Designing a minibinder for a fly GSKIP domain protein

A tyrosine sits at the heart of this site on the target, a GSKIP domain-containing protein from Brachycera, between an acidic patch and a largely hydrophobic helix. All structures and binding outcomes here are computed, and none has been checked by experiment.

Target sequence: MENNVNIHPQDEEIIDWRDEAIAIINDVKPHVSEVFISEKLESNNFHIFLNLRTLENRKCCVKVSGSGFQIAGEEYDTTDALTENPEDVFETPYALLTTISEGYVQSFASKLAERMNALA

The starting 71-residue minibinder: SSEELKEKIKEELAKRSPENLKFQEIYLELNWGFIERFAARKRRLRGEDDEELAEKIATLVEKEVEALLRQ

Backbone model:
Amino acid sequence: MENNVNIHPQDEEIIDWRDEAIAIINDVKPHVSEVFISEKLESNNFHIFLNLRTLENRKCCVKVSGSGFQIAGEEYDTTDALTENPEDVFETPYALLTTISEGYVQSFASKLAERMNALA
Amino acid sequence: SSEELKEKIKEELAKRSPENLKFQEIYLELNWGFIERFAARKRRLRGEDDEELAEKIATLVEKEVEALLRQ
Repeated sequence: MENNVNIHPQDEEIIDWRDEAIAIINDVKPHVSEVFISEKLESNNFHIFLNLRTLENRKCCVKVSGSGFQIAGEEYDTTDALTENPEDVFETPYALLTTISEGYVQSFASKLAERMNALA
Repeated sequence: SSEELKEKIKEELAKRSPENLKFQEIYLELNWGFIERFAARKRRLRGEDDEELAEKIATLVEKEVEALLRQ
């Protein structure tokens, strides 16, 4: 309240989160086993949820909003791990995946190294 | 001016960590789709200018590349 009067979800960013989620899915799907929009959890003008399975076959549910990317649950279609802690929010889907998935790191690093060599 | 922003980001990265600059530039290029949409939202909805965005995104790229390379 004292220093952050505009932290309400509806004061952040209102966009078509389904369109953004589709773009995010296309960005990350080469580096994960599975990623898709949760049809069980509510989406609205402020957020959407993605279900994700890492290359290590670990499942999670990710809340996507103007604040960023946050683990909502450690299974598909769940929100029981969701916190109010800003330190639990990642700015990009890449930062979230780098933190939780060694397989993502290996897959992405291979692509990065390939592009480094192509630019020589 | 999406290309102007990308160049400003590269300039900021070069000031901070020239030894990693090539990795950082490729990271920026590989993830430009998301980064461009992120910047457009901040510009439109929060009034952030290209200088503010370039500093914010350079910090983000520097941090994320460092985390990736230290694996």

Swapped residues belong to the binder, and the partners they touch belong to the target.

1. Q: On binder helix 2, I26 touches target L112, R115, M116 and L119, while F34 nestles against F69, T92, P93 and Y94. What do I26L and F34S do to complex formation? A: It is predicted to be strongly disfavoured. L26 loses L119. S34 hydrogen-bonds to D27 and Y94, which probably cannot replace the ring's broad packing.

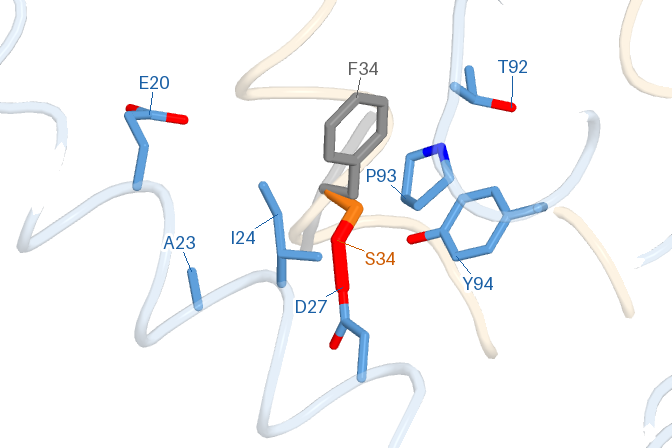
F34S near target D27, P93 and Y94, with the old side chain gray, the new orange and target residues blue. Each close-up shows one of several predicted models, with close polar atoms joined by dashes; the text counts only contacts that most of the models share.

2. Q: R41, on helix 2, bridges to target E13 and E20 and touches I15. Would R41Y, with F34I beside Y94, outcompete the best design so far? A: No, it would plausibly lose badly. No reliable binding pose emerges. Losing the ring, the charge or both could be responsible.

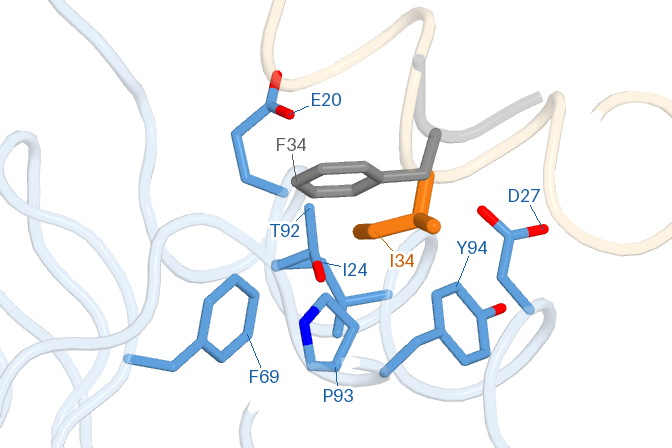
F34I near target F69, P93 and Y94.

3. Q: On helix 3, L60 touches target E91 and T92, and L68 touches V105 and F108. Should L60V with L68I raise or lower binding? A: Lower it sharply, most likely. V60 only grazes its partners, and I68 trades V105 for A109. Shorter reach or altered branching may spoil the fit.

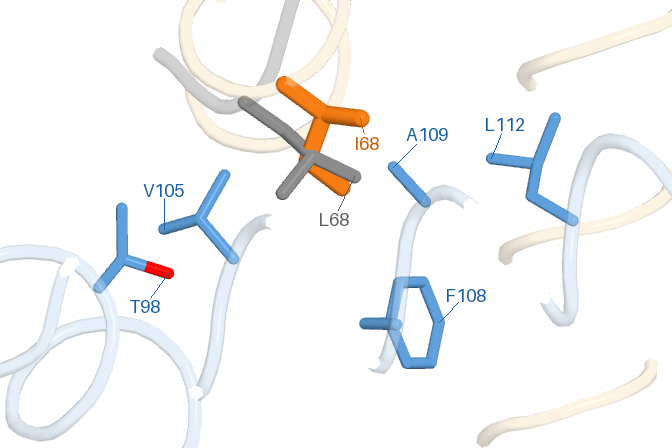
L68I near target V105, F108 and A109.

4. Q: F23, on helix 2, rests on target L112 and M116. What follows for engagement from F23E, with L68T beside V105 and F108? A: Probably much weaker engagement. The complex has no dependable pose, perhaps because both swaps put polar groups against hydrophobic surface.

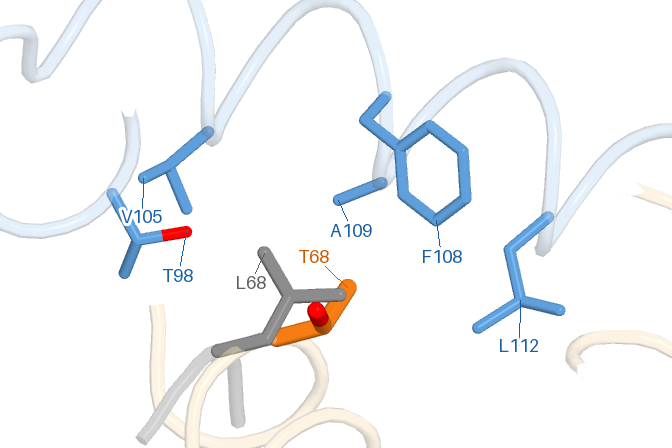
L68T near target V105, F108 and L112.

5. Q: E64, on helix 3, hydrogen-bonds to target T92 and touches A95. How do E64M and F34I, beside Y94, affect complex formation? A: It is predicted to be heavily disfavoured, with no trustworthy pose. F34I recurs from design 2, making it a suspect, though methionine also gives up the carboxylate that bonds to T92.

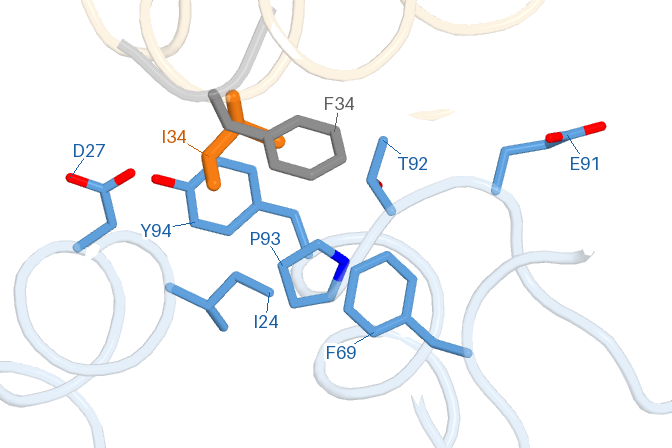
F34I near target F69, T92 and Y94.

6. Q: On helix 2, L30 lies among target F108, K111, L112 and R115, and K42 pairs with E13. Would L30E with K42S beat the best design so far? A: No, it would plausibly fall far behind. E30 forms salt bridges with K111 and R115 but leaves F108 and L112, while S42 lets go of E13. The new bridges apparently cannot repay those losses.

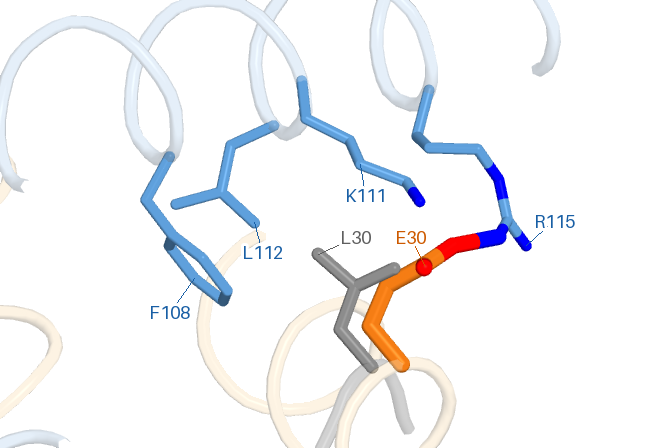
L30E near target F108, K111, L112 and R115.

7. Q: E64 bonds to target T92, and L68 covers V105 and F108. Would E64I with L68V be expected to raise or lower binding? A: Lower it greatly, most likely, and no convincing pose is found. Isoleucine cannot keep the hydrogen bond, and valine may be too short. Both also suit helices less well than the residues they replace.

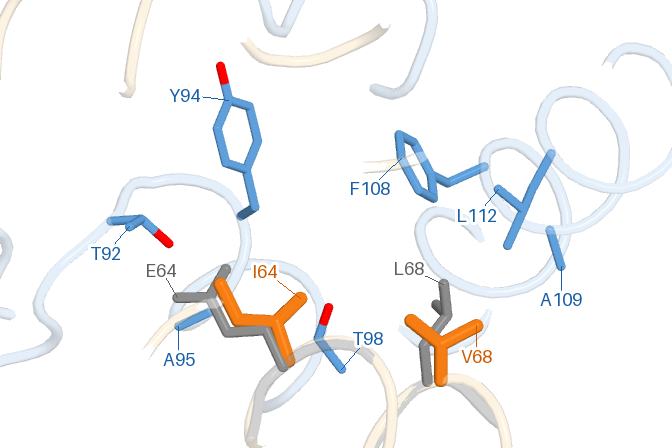
L68V and E64I, laid onto the earlier design's pose, near target T92, A95 and F108.

8. Q: Q24, on helix 2, has no lasting partner, while E64 touches target T92 and A95. What do Q24K and E64D mean for engagement? A: Probably stronger engagement, and both swaps are carried forward. D64 keeps the T92 hydrogen bond on a shorter side chain, and K24 still has no steady partner. The contacts do not explain the gain.

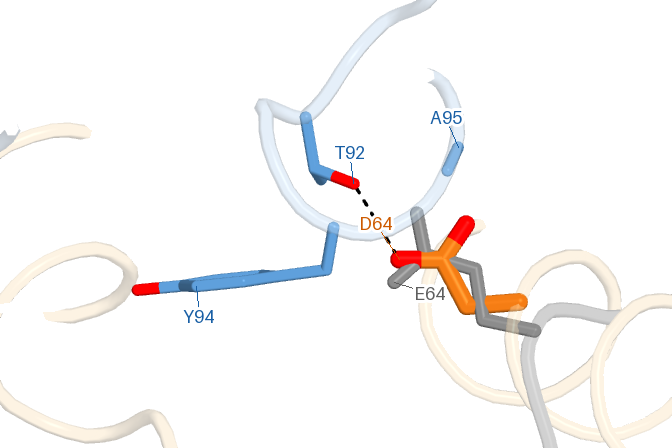
E64D near target T92, Y94 and A95.

9. Q: R37, on helix 2, bridges to target E20 and D27, while R41 bridges to E13 and touches I15 and W17. How does complex formation fare with R37K and R41P? A: It is predicted to suffer greatly. K37 touches E20 and A23 without a salt bridge, P41 disengages, and binder K42 and L45 lose E13. Proline may distort the helix along this acidic patch.

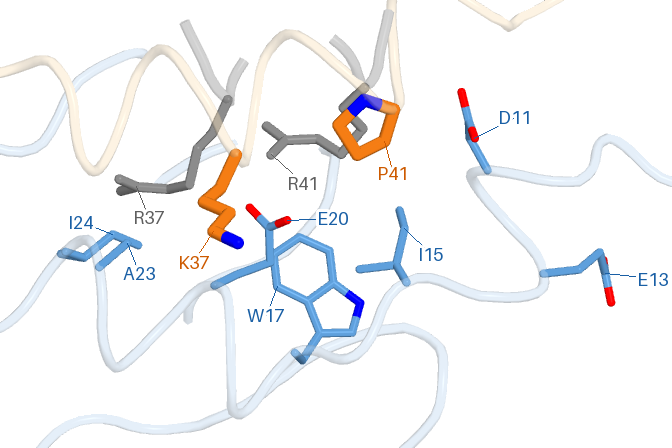
R37K and R41P near target E13, W17 and E20.

10. Q: R37 pairs with target E20 and D27, and L60 touches E91. Would R37M with L60Y outcompete the best design so far? A: Plausibly not; they look evenly matched, so neither swap is kept. M37 lies against D19 and E20, and Y60 reaches E91 and T92. New hydrogen bonds from the binder's backbone to D27 may offset the lost bridges.

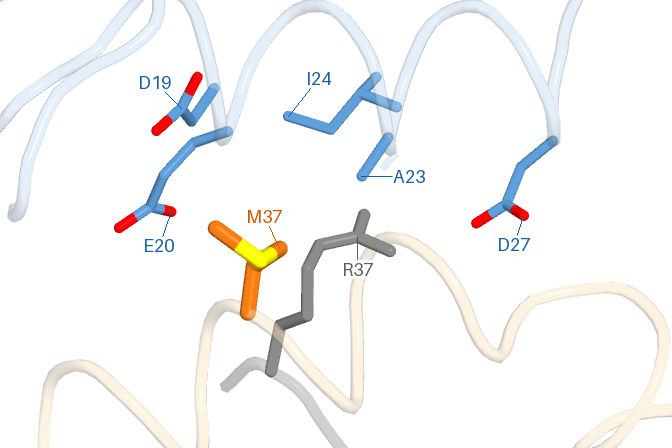
R37M near target D19, E20 and D27.

11. Q: F23 leans on target L112, and R44, on helix 2, just brushes I15. Should F23Y with R44H raise or lower binding? A: Lower it considerably, most likely. Y23 touches L112 and M116, and H44 touches P9, but binder L30 loses L112 and R37 loses D27. The added hydroxyl may disturb hydrophobic packing, though the cause is unclear.

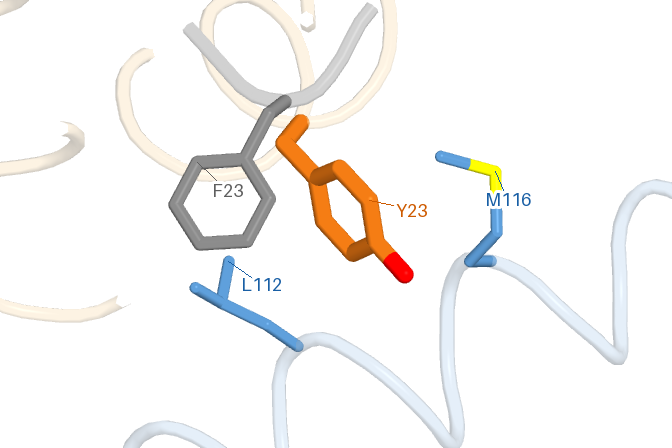
F23Y near target L112 and M116.

12. Q: N31, on helix 2, sits against target Y94 and F108, and R37 bridges to E20 and D27. What is the consequence of N31K with R37Q for engagement? A: Probably far weaker engagement. K31 keeps both rings and pairs with D27, but Q37 merely touches E20, and binder R41 loses E13. The new bridge may be poor compensation for this rearrangement.

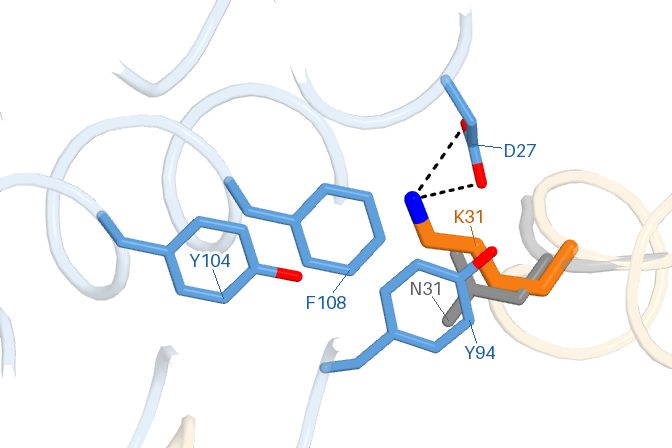
N31K near target D27, Y94 and F108.

13. Q: L30 fits among target F108, K111, L112 and R115, and K63, on helix 3, pairs with E91. What do L30G and K63M do to complex formation? A: It is predicted to be strongly disfavoured, with no credible pose. Glycine likely leaves a hole and loosens the helix, while methionine cannot form the salt bridge.

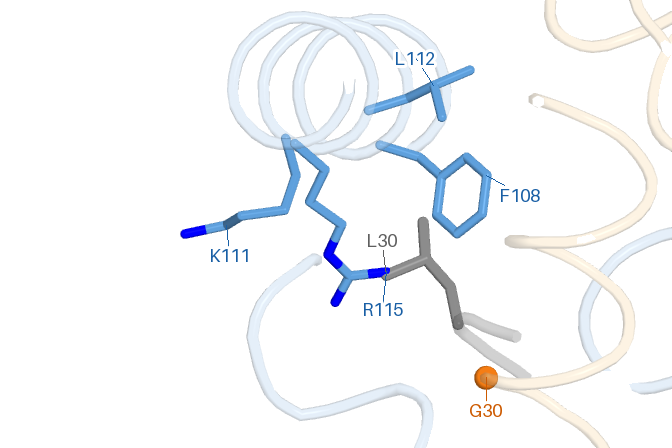
L30G near target F108, L112 and R115.

14. Q: I35, on helix 2, makes no consistent contact, and L60 touches target E91. Would I35F with L60I outcompete the best design so far? A: Yes, plausibly it would, and both swaps are carried forward. F35 reaches T92, while I60 keeps E91. The ring may extend the packing around binder F34, although neither swap is tested alone.

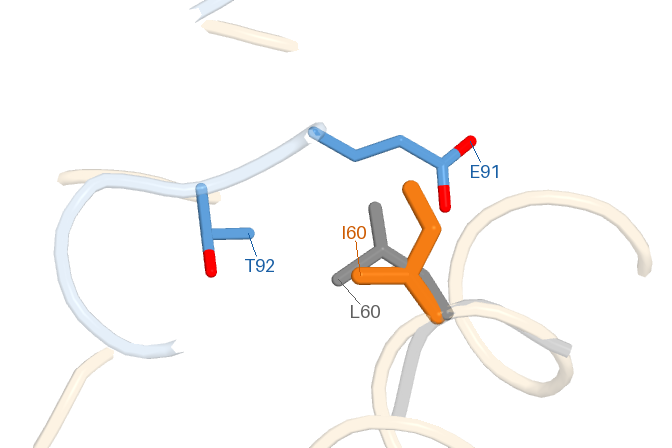
L60I near target E91 and T92.

15. Q: K22, on helix 2, touches target M116, and the terminal Q71 touches V105. Should K22Y with Q71M raise or lower binding? A: Neither; binding would likely stay about the same, and the swaps are set aside. Y22 leaves M116, and M71 keeps V105. These edge contacts seem to matter little.

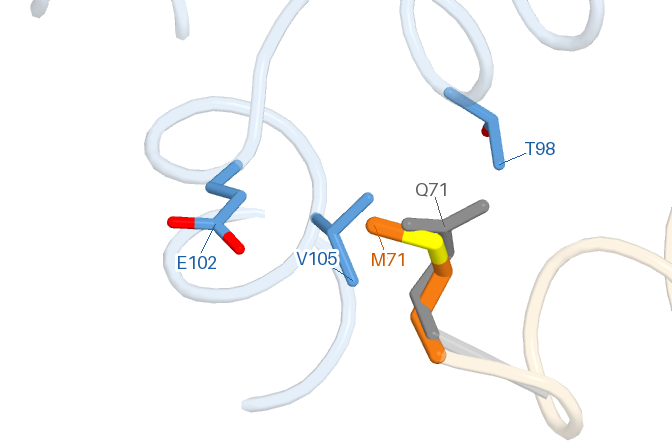
Q71M near target T98, E102 and V105.

16. Q: F34 meets target F69, T92, P93 and Y94, and R46, on helix 2, pairs with E13. What do F34M and R46K mean for engagement? A: Probably much weaker engagement. M34 loses F69 and P93, K46 releases E13, and binder F35 loses T92. Flexible methionine seems a poor substitute for a flat ring, though the lost bridge may also count.

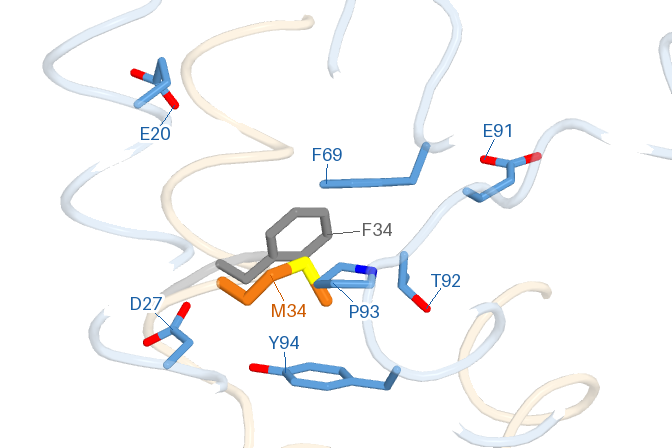
F34M near target F69, T92, P93 and Y94.

17. Q: R46 bridges to target E13, and Q71 touches V105. How do R46H and Q71R affect complex formation? A: They are predicted to leave it about the same, and are not kept. H46 hydrogen-bonds to E13, perhaps standing in for the bridge. R71 bonds to the T98 backbone and pairs with E102, without evident net benefit.

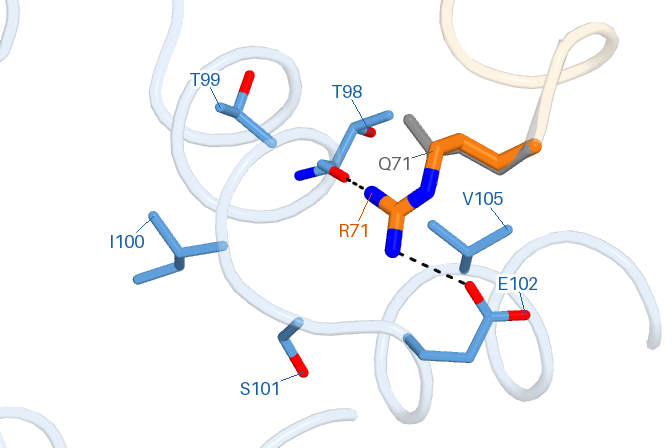
Q71R near target T98, E102 and V105.

18. Q: Y27, on helix 2, touches target Y94 and F108, and R41 bridges to E13 and E20. Would Y27F with R41K beat the best design so far? A: Plausibly not; they look level, so nothing is adopted. F27 keeps both aromatic partners, suggesting that the hydroxyl is dispensable. K41 loses E13 but retains the E20 bridge and touches I15 and W17.

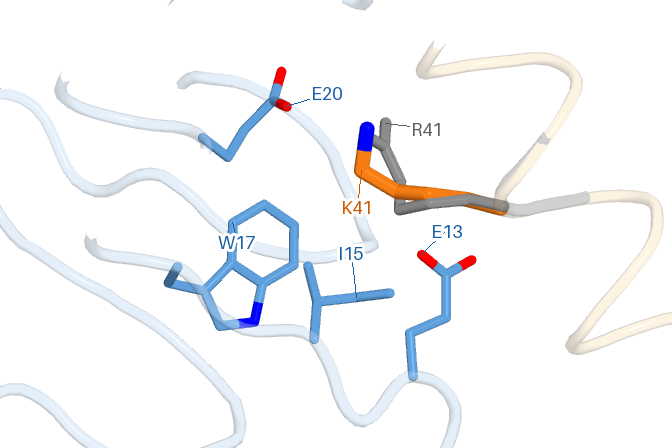
R41K near target E13, I15, W17 and E20.

19. Q: F35 rests on target T92, and R46 pairs with E13. Should F35R with R46K raise or lower binding? A: Lower it steeply, most likely. The binder shifts, R35 only skims E20, and binder R37 and R41 lose their E20 bridges. K46 again misses E13, so the lost ring may not be solely to blame.

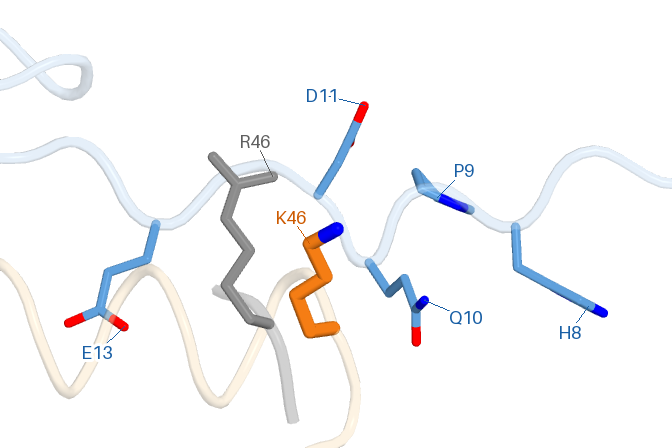
R46K near target P9, D11 and E13.

The best design overall is design 14, carrying Q24K, I35F, I60 in place of L60, and E64D. It is predicted to bind far better than the start, with a confidently modelled interface.

Final sequence: SSEELKEKIKEELAKRSPENLKFKEIYLELNWGFFERFAARKRRLRGEDDEELAEKIATIVEKDVEALLRQ

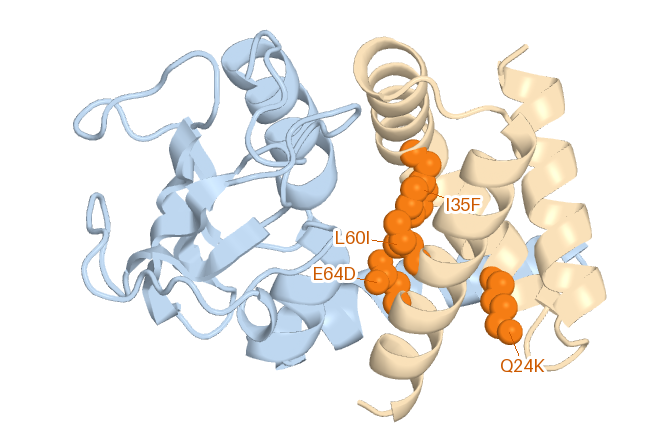
The final complex, with the target pale blue, the binder pale orange and side chains that differ from the start as orange spheres.

What does this target want? Since every swap comes paired with another, lessons about single positions are inferences. The predictions favor hydrophobic side chains at binder F23, I26 and L30, an aromatic ring at 27 and leucine at 68, together covering the target helix from V105 to L119. They favor phenylalanine at 34 against target F69, P93 and Y94, with F35, I60, K63 and D64 around target E91 and T92.

Toward acidic target E13 and E20, they favor positive charge at binder 37, 41 and 42, and arginine or histidine at 46, although methionine at 37 is tolerated alongside Y60. Binder positions 22 and 71 look permissive.

The predictions argue against replacing binder F34, putting polar groups or glycine in the hydrophobic face, and placing proline in helix 2. They also disfavour beta-branched residues at 68, hydrophobic ones at 64 and lysine at 46.